The target is bifunctional coenzyme PQQ synthesis protein C/D from Pseudonocardiaceae.

Target sequence: MAKPKLRTGVRLTYDRTRETHVLLFPEGVLVPNATAAAVLGLCDGEATVEEITASLGERYSGVRTQEVVALLEKLADRQVVRWT

Starting antibody Fv, numbered sequentially along each chain: VH: QVQLVQSGAEVKKPGASVKVSCKASGYSFLESSFNWVRQAPRQGLEWMGMIDPDDGDTRYAQKFKDRVTMTRDTSTSTVYMELSSLRSEDTAVYYCARFVAKPEGIRIEVYWGQGTLVTVSS VL: DIVMTQTPLSLSVTPGQPASISCRSSESLLGDEEFYGLYWYLHKPGQPPQLLIYLVSNLDSGVPDRFSGSGSGTDFTLKISRVEAEDVGVYYCMQTVEYPYTFGGGTKVEIK

Backbone model:
Amino acid sequence: MAKPKLRTGVRLTYDRTRETHVLLFPEGVLVPNATAAAVLGLCDGEATVEEITASLGERYSGVRTQEVVALLEKLADRQVVRWT
Amino acid sequence: QVQLVQSGAEVKKPGASVKVSCKASGYSFLESSFNWVRQAPRQGLEWMGMIDPDDGDTRYAQKFKDRVTMTRDTSTSTVYMELSSLRSEDTAVYYCARFVAKPEGIRIEVYWGQGTLVTVSS
Amino acid sequence: DIVMTQTPLSLSVTPGQPASISCRSSESLLGDEEFYGLYWYLHKPGQPPQLLIYLVSNLDSGVPDRFSGSGSGTDFTLKISRVEAEDVGVYYCMQTVEYPYTFGGGTKVEIK
């Protein structure tokens, strides 16, 4: 049930002005930290929060499901991701 | 060539409802949200809410939450804003607006409908 | 709600002279993540608002380079290096950092 997906029109792209990858959506730009960027890169509507957390655990230490959920809830409240 | 065309002016009595339409063309209907903004006489711009046309999800400003309903019809590329229990203070020009992210890098454009005057008088 | 406070409320400017408009937010627009969602519009009588500046400092296509935007955190500025007759109208800042989106109260620019 909890399978996050980036909303239509939202993409991660490189911003030459800010010299980093940013999340571009119609109403603004979010500059994610590395963990947030990794989570967002897995938001394809096919992976559960648990699967995303497991995938991150292969590359980063200390990744907790609760923190991933909290991040995704903030992004959903902001209309960046939706639950499918 | 992105266009937002709104329905015409309306005159309403207090207590009535009004439904304003905003028809979009020139850009994918589902790719960005539609925002509703109003301006009362001699006042500034006021955001009322938004609708994501992809799934119909909405966000409303608290001031309007109990009286506003925003909907969409994907078959006609049209969004609607309905405001109920109208008061004289709701007399305003109502705009739909749309943010569009362009594929050529970090660019955002904002498009506005022509505005719809709603007059609430007894 | 984030309150956007604009100053001054009005300007009367001789053509060719500079103008500066300030927009201050009640909360930092940077939040926990760096979120950029500050816009400037010109609203002329009888027309819809016109976008001038997106994402704090970027000029919309077709907007003359005499316009510039800057700022961060809580303090944002729109500058017009040389005001021209067509710049008359009411200028608004707007934040899209969090719902509800909010506008500043507006700054009316007139030509003497």

All structures and binding changes described here are computed predictions, not laboratory measurements.

## Step 1: The VH loops

With VH N35→Y + D54→L + A101→Q, predicted binding is weaker. VH Q101 stays against target L24 and adds hydrogen bonds to target R11 and the F25 backbone. However, leucine cannot keep the hydrogen bond from VH D54 to target T8, and VH Y35 finds no steady partner. The losses may outweigh the gains, and the start remains the working design.

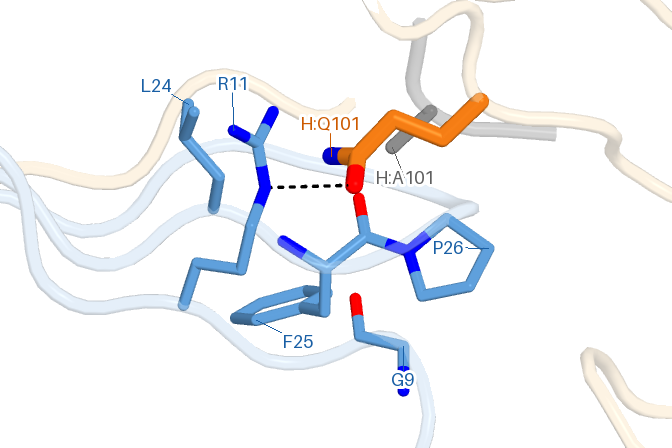
VH A101→Q near target R11, L24 and F25, with the old side chain gray, the new one orange and target residues blue. These views use one predicted model apiece and draw its polar contacts as dashes; the text counts only contacts that most of the models share.

## Step 2: Aspartates to aromatics

VH D54→Y + VL D32→W is less likely to bind, by the model. VH Y54 hydrogen-bonds to target R82 instead of T8, and the previously unengaged VL position 32 reaches target L71. Meanwhile, VH D55 and D57 lose their salt bridges to target R7, a plausible cause of the decline.

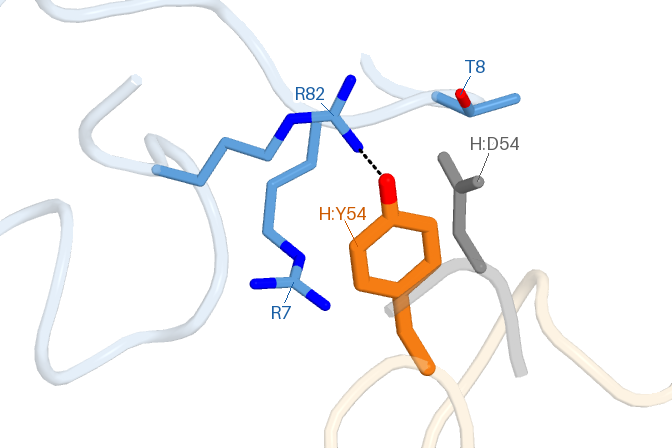
VH D54→Y beside target R7, T8 and R82.

## Step 3: VH 54, VL 33 and VL 96

VH D54→E + VL E33→W + VL T96→S leaves predicted binding about the same. VH E54 keeps the bond to target T8 and adds a salt bridge to R82, while VL S96 preserves threonine's contacts. VL W33 trades a salt bridge with target K74 for a nonpolar surface including L30, L71 and L75. With no net benefit, nothing is carried forward.

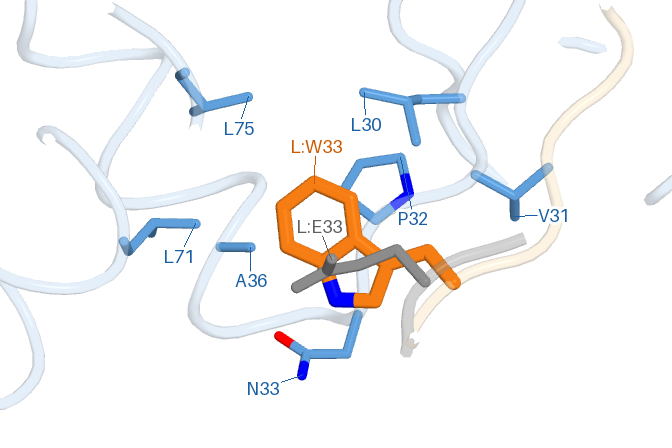
VL E33→W among target L30, P32, A36, L71 and L75.

## Step 4: Both CDR3 loops

After VH A101→D + VL T96→Q, predicted binding is far weaker. VH A101 normally touches target L24, and VL T96 hydrogen-bonds to target R78 and the E27 backbone. Charge beside a leucine, or extra length near target E27, could be costly, but the modelled complex is too uncertain to tell.

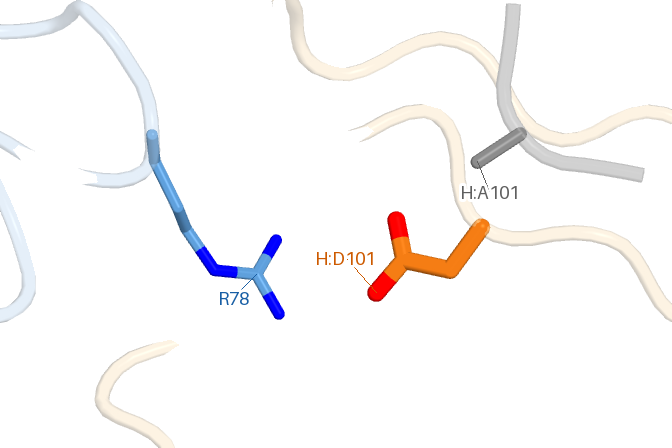
VH A101→D with target R78, the old binder overlaid on the new pose.

## Step 5: Two acids and a tryptophan

The model makes VH I106→E + VL D32→W + VL V97→D far less likely to bind. Beforehand, VH I106 lies against target D15 and L24, and the VL V97 backbone bonds to target R78. Glutamate might repel target D15, though without a reliable pose this remains conjecture.

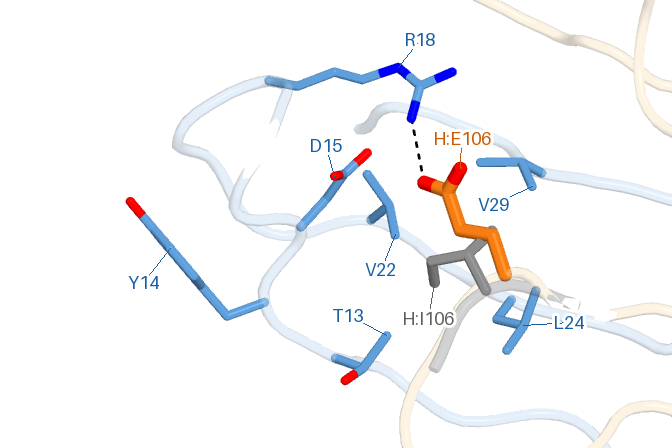
VH I106→E near target D15, V22 and L24.

## Step 6: VL 35 alone

VL F35→M gives stronger predicted binding and enters the working design. Methionine touches target F25, L30 and R78, just as phenylalanine does, so the contacts do not explain the gain. A flexible nonpolar chain may fit here more easily than a rigid ring.

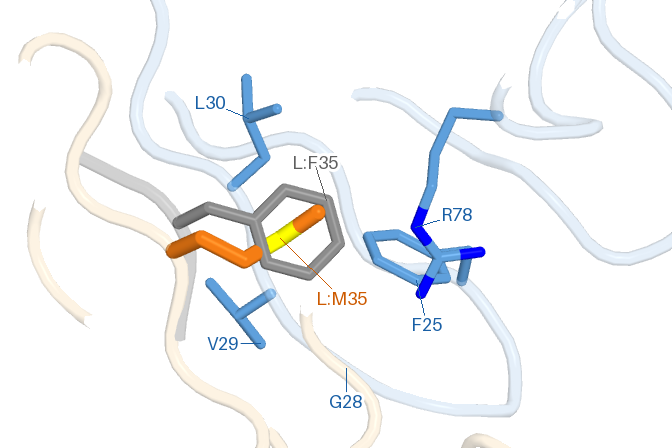
VL F35→M beside target F25, L30 and R78.

## Step 7: VH 35, VH 57 and VL 36

Predicted binding weakens with VH N35→R + VH D57→M + VL Y36→S. VH R35 gains a salt bridge to target E27, but VH M57 only rests against target R7 and Q79, where aspartate makes polar bonds. VL S36 loses tyrosine's packing and its backbone bond to target V29, and neighboring VL M35 leaves target F25 and L30. This loosening of CDR-L1 probably contributes.

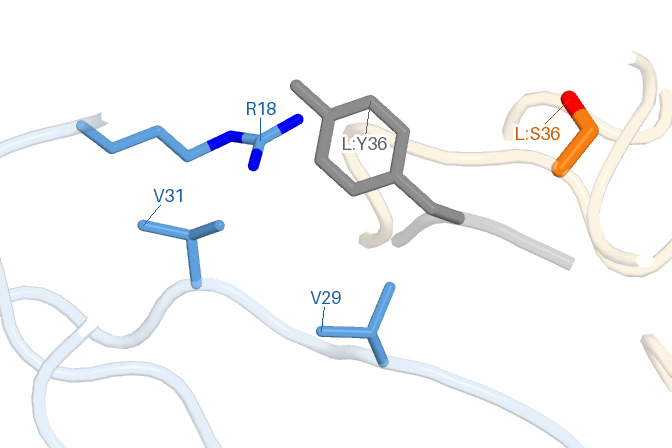
VL Y36→S near target R18, V29 and V31.

## Step 8: Two VL tyrosines

VL Y36→L + Y99→F makes predicted binding far stronger, and both substitutions join the working design. VL L36 keeps the packing and backbone bond with target V29 but gives up R18 and V31. VL F99 stays on target Q79 and releases R78. Elsewhere, VH N35 now hydrogen-bonds to target E27, and VH S33 and A101 meet target P26 and F25, respectively. Better seating around this target loop may explain the gain, which cannot be assigned to either substitution alone.

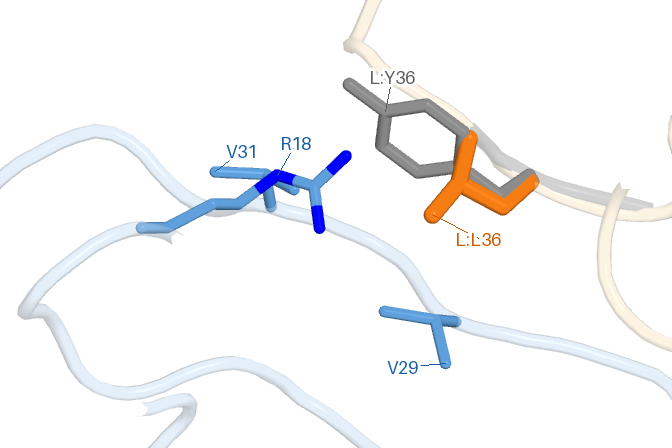
VL Y36→L with target R18, V29 and V31.

## Step 9: VH 30, VH 100 and VL 32

With VH L30→Y + VH V100→A + VL D32→I, the design is far less likely to bind, by the model. Both VH positions only graze the target, before and after. VL I32 still touches target K74 but cannot form aspartate's salt bridge, and VH S33 and N35 lose their hydrogen bonds to target E27. Either polar loss could matter.

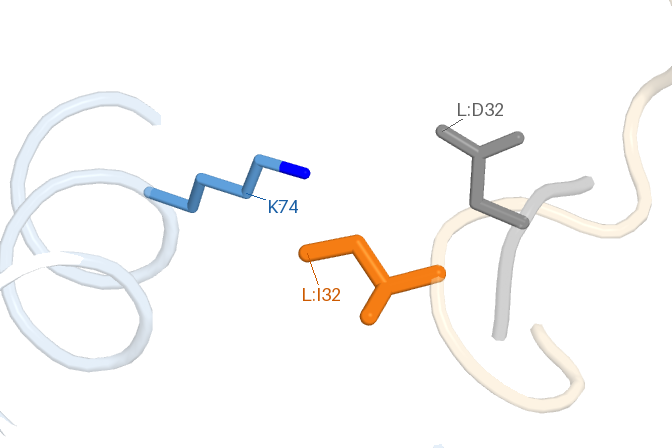
VL D32→I beside target K74.

## Step 10: VH 106, VL 39 and VL 96

VH I106→M + VL Y39→N + VL T96→E yields much weaker predicted binding. In the working design, VH I106 touches target D15, while VL Y39 and T96 bond to the backbone of target E27. Asparagine may be too short and glutamate may be repelled, but the variant cannot be placed reliably enough to check.

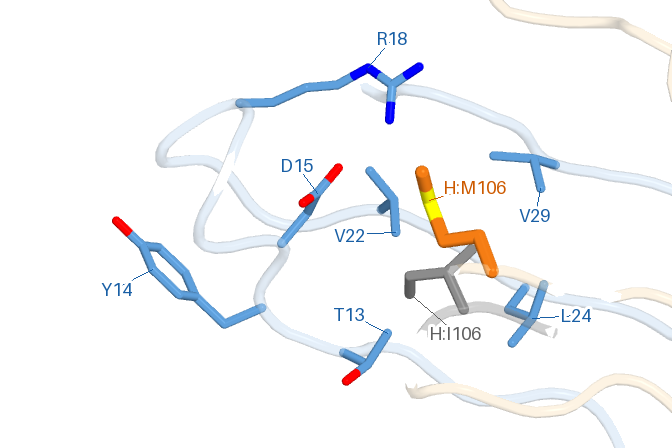
VH I106→M near target D15, V22 and L24.

## Step 11: Two hydroxyl groups

For VH D54→S + F99→Y, predicted binding is weaker. VH Y99 covers target P26 and E27 as phenylalanine does, gaining no bond from its hydroxyl. VH S54 loses the hydrogen bond to target T8, and VH A101 loses contact with target R11 and F25. As in steps 1 and 2, losing the T8 bond accompanies a decline, suggesting that it is useful.

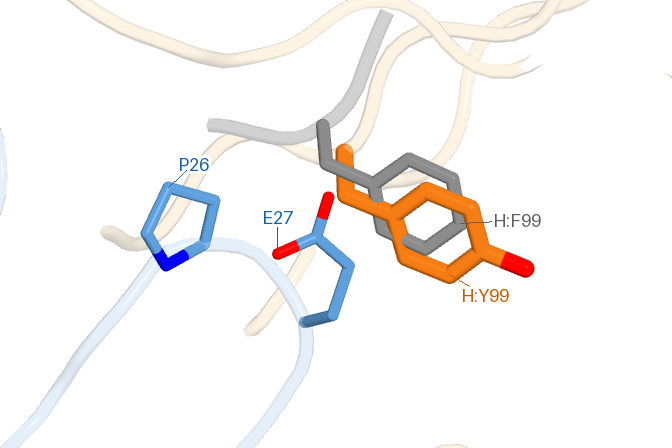
VH F99→Y against target P26 and E27.

## Step 12: Three aromatic rings

VH R59→F + VH I106→Y + VL L36→W sharply weakens predicted binding. VH Y106 adds a hydrogen bond to target D15, and VL W36 spreads from target V29 onto R18 and V31. Yet VH F59 loses arginine's bond to the target D77 backbone, and VL E34 loses its salt bridge to target R18. The added surface apparently does not compensate.

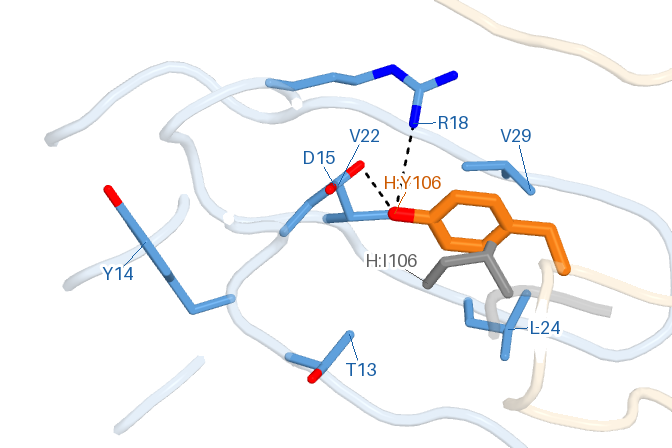
VH I106→Y beside target D15 and V22.

## Step 13: VH 52 and VL 35

Predicted binding is essentially unchanged by VH D52→L + VL M35→F, so the working design stays. VH L52 replaces a salt bridge to target R7 with packing against R7 and Q79, while VL F35 regains target R78. Since step 6 favors methionine, the substitutions may offset each other, or that preference may depend on context.

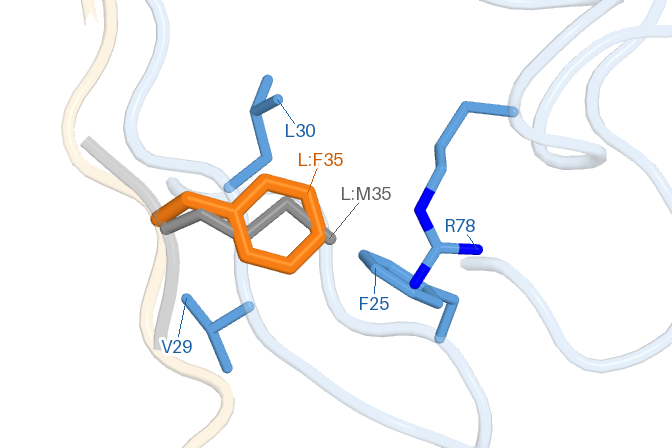
VL M35→F near target F25, L30 and R78.

## Step 14: Adjacent tyrosines

By the model, VL M35→Y + L36→Y is less likely to bind. VL Y35 touches target V29 instead of F25 and L30, and VL Y36 lacks the backbone bond to target V29. Earlier designs make that bond with tyrosine at VL 36, so the new tyrosine at VL 35, or the pairing, is the likelier problem.

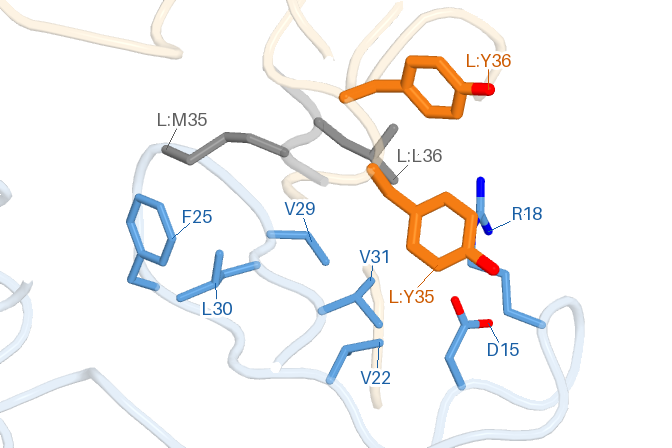
VL M35→Y + L36→Y among target R18, F25, V29 and L30.

## Step 15: VH 57, VL 33 and VL 36

VH D57→S + VL E33→W + VL L36→Y strengthens predicted binding and becomes the working design. Where glutamate makes only glancing contact, VL W33 lies against target L30, L71 and L75, a leucine patch suited to a broad ring. VH S57 gives up a salt bridge but hydrogen-bonds to target R7 and Q79. VL Y36 keeps the target V29 backbone bond and regains R18. Tryptophan may help more than in step 3 because it now displaces no salt bridge to target K74, though its effect is not isolated.

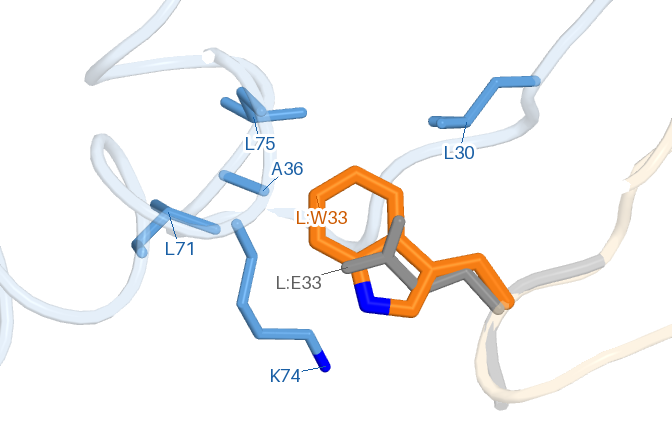
VL E33→W against target L30, L71 and L75.

## Step 16: VL 34 and VL 39

With VL E34→F + Y39→W, predicted binding is weaker. The new rings touch target V31 and E27, respectively, but the hydrogen bonds to those residues' backbones disappear. New backbone bonds from CDR-H3 to target R11 seem insufficient to replace them.

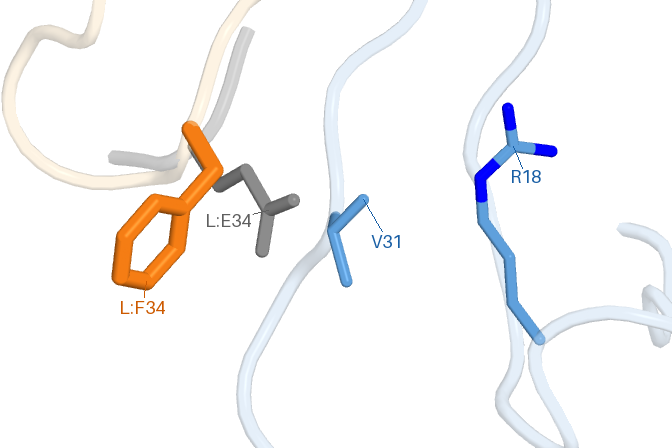
VL E34→F near target R18 and V31.

## What the predictions favor

The best design comes from step 15 and is far more likely to bind than the start, by the model. It carries VH D57→S + VL E33→W + VL F35→M + VL Y99→F, with VL 36 back at tyrosine.

Final sequence: VH: QVQLVQSGAEVKKPGASVKVSCKASGYSFLESSFNWVRQAPRQGLEWMGMIDPDDGSTRYAQKFKDRVTMTRDTSTSTVYMELSSLRSEDTAVYYCARFVAKPEGIRIEVYWGQGTLVTVSS VL: DIVMTQTPLSLSVTPGQPASISCRSSESLLGDWEMYGLYWYLHKPGQPPQLLIYLVSNLDSGVPDRFSGSGSGTDFTLKISRVEAEDVGVYYCMQTVEFPYTFGGGTKVEIK

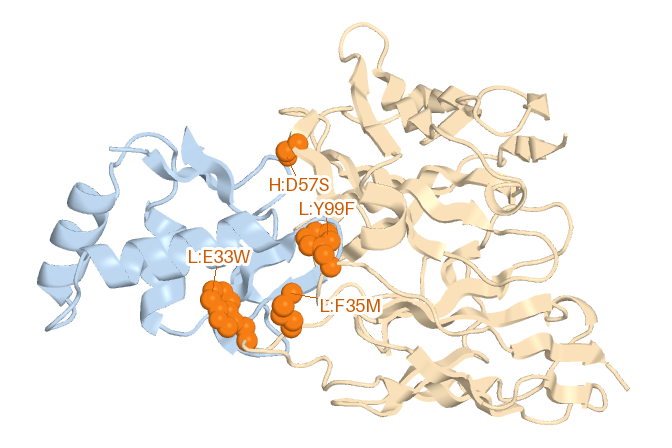
The final complex, with the target pale blue, the binder pale orange and side chains that differ from the start as orange spheres.

The predictions favor a binder that surrounds target P26 and E27, with nonpolar packing from VH F99 and I108 and hydrogen bonds from VH S33 and N35 and VL Y39, T96 and Y101. CDR-H2 does well with polar groups facing target R7, T8 and D77, notably an acid at VH 54 and arginine at VH 59.

In VL, the favored arrangement keeps the backbones of positions 34 and 36 paired with target V31 and V29, with leucine or tyrosine at 36. It places an acid at VL 32 beside target K74, tryptophan at VL 33 on the leucine patch, methionine at VL 35 against target F25 and L30, and phenylalanine at VL 99 by target Q79.

Most of these preferences are inferred from combined substitutions. With that caution, the predictions argue against acids at VH 101 or 106, long polar side chains at VL 96, and extra bulk that costs hydrogen bonds to the target's backbone.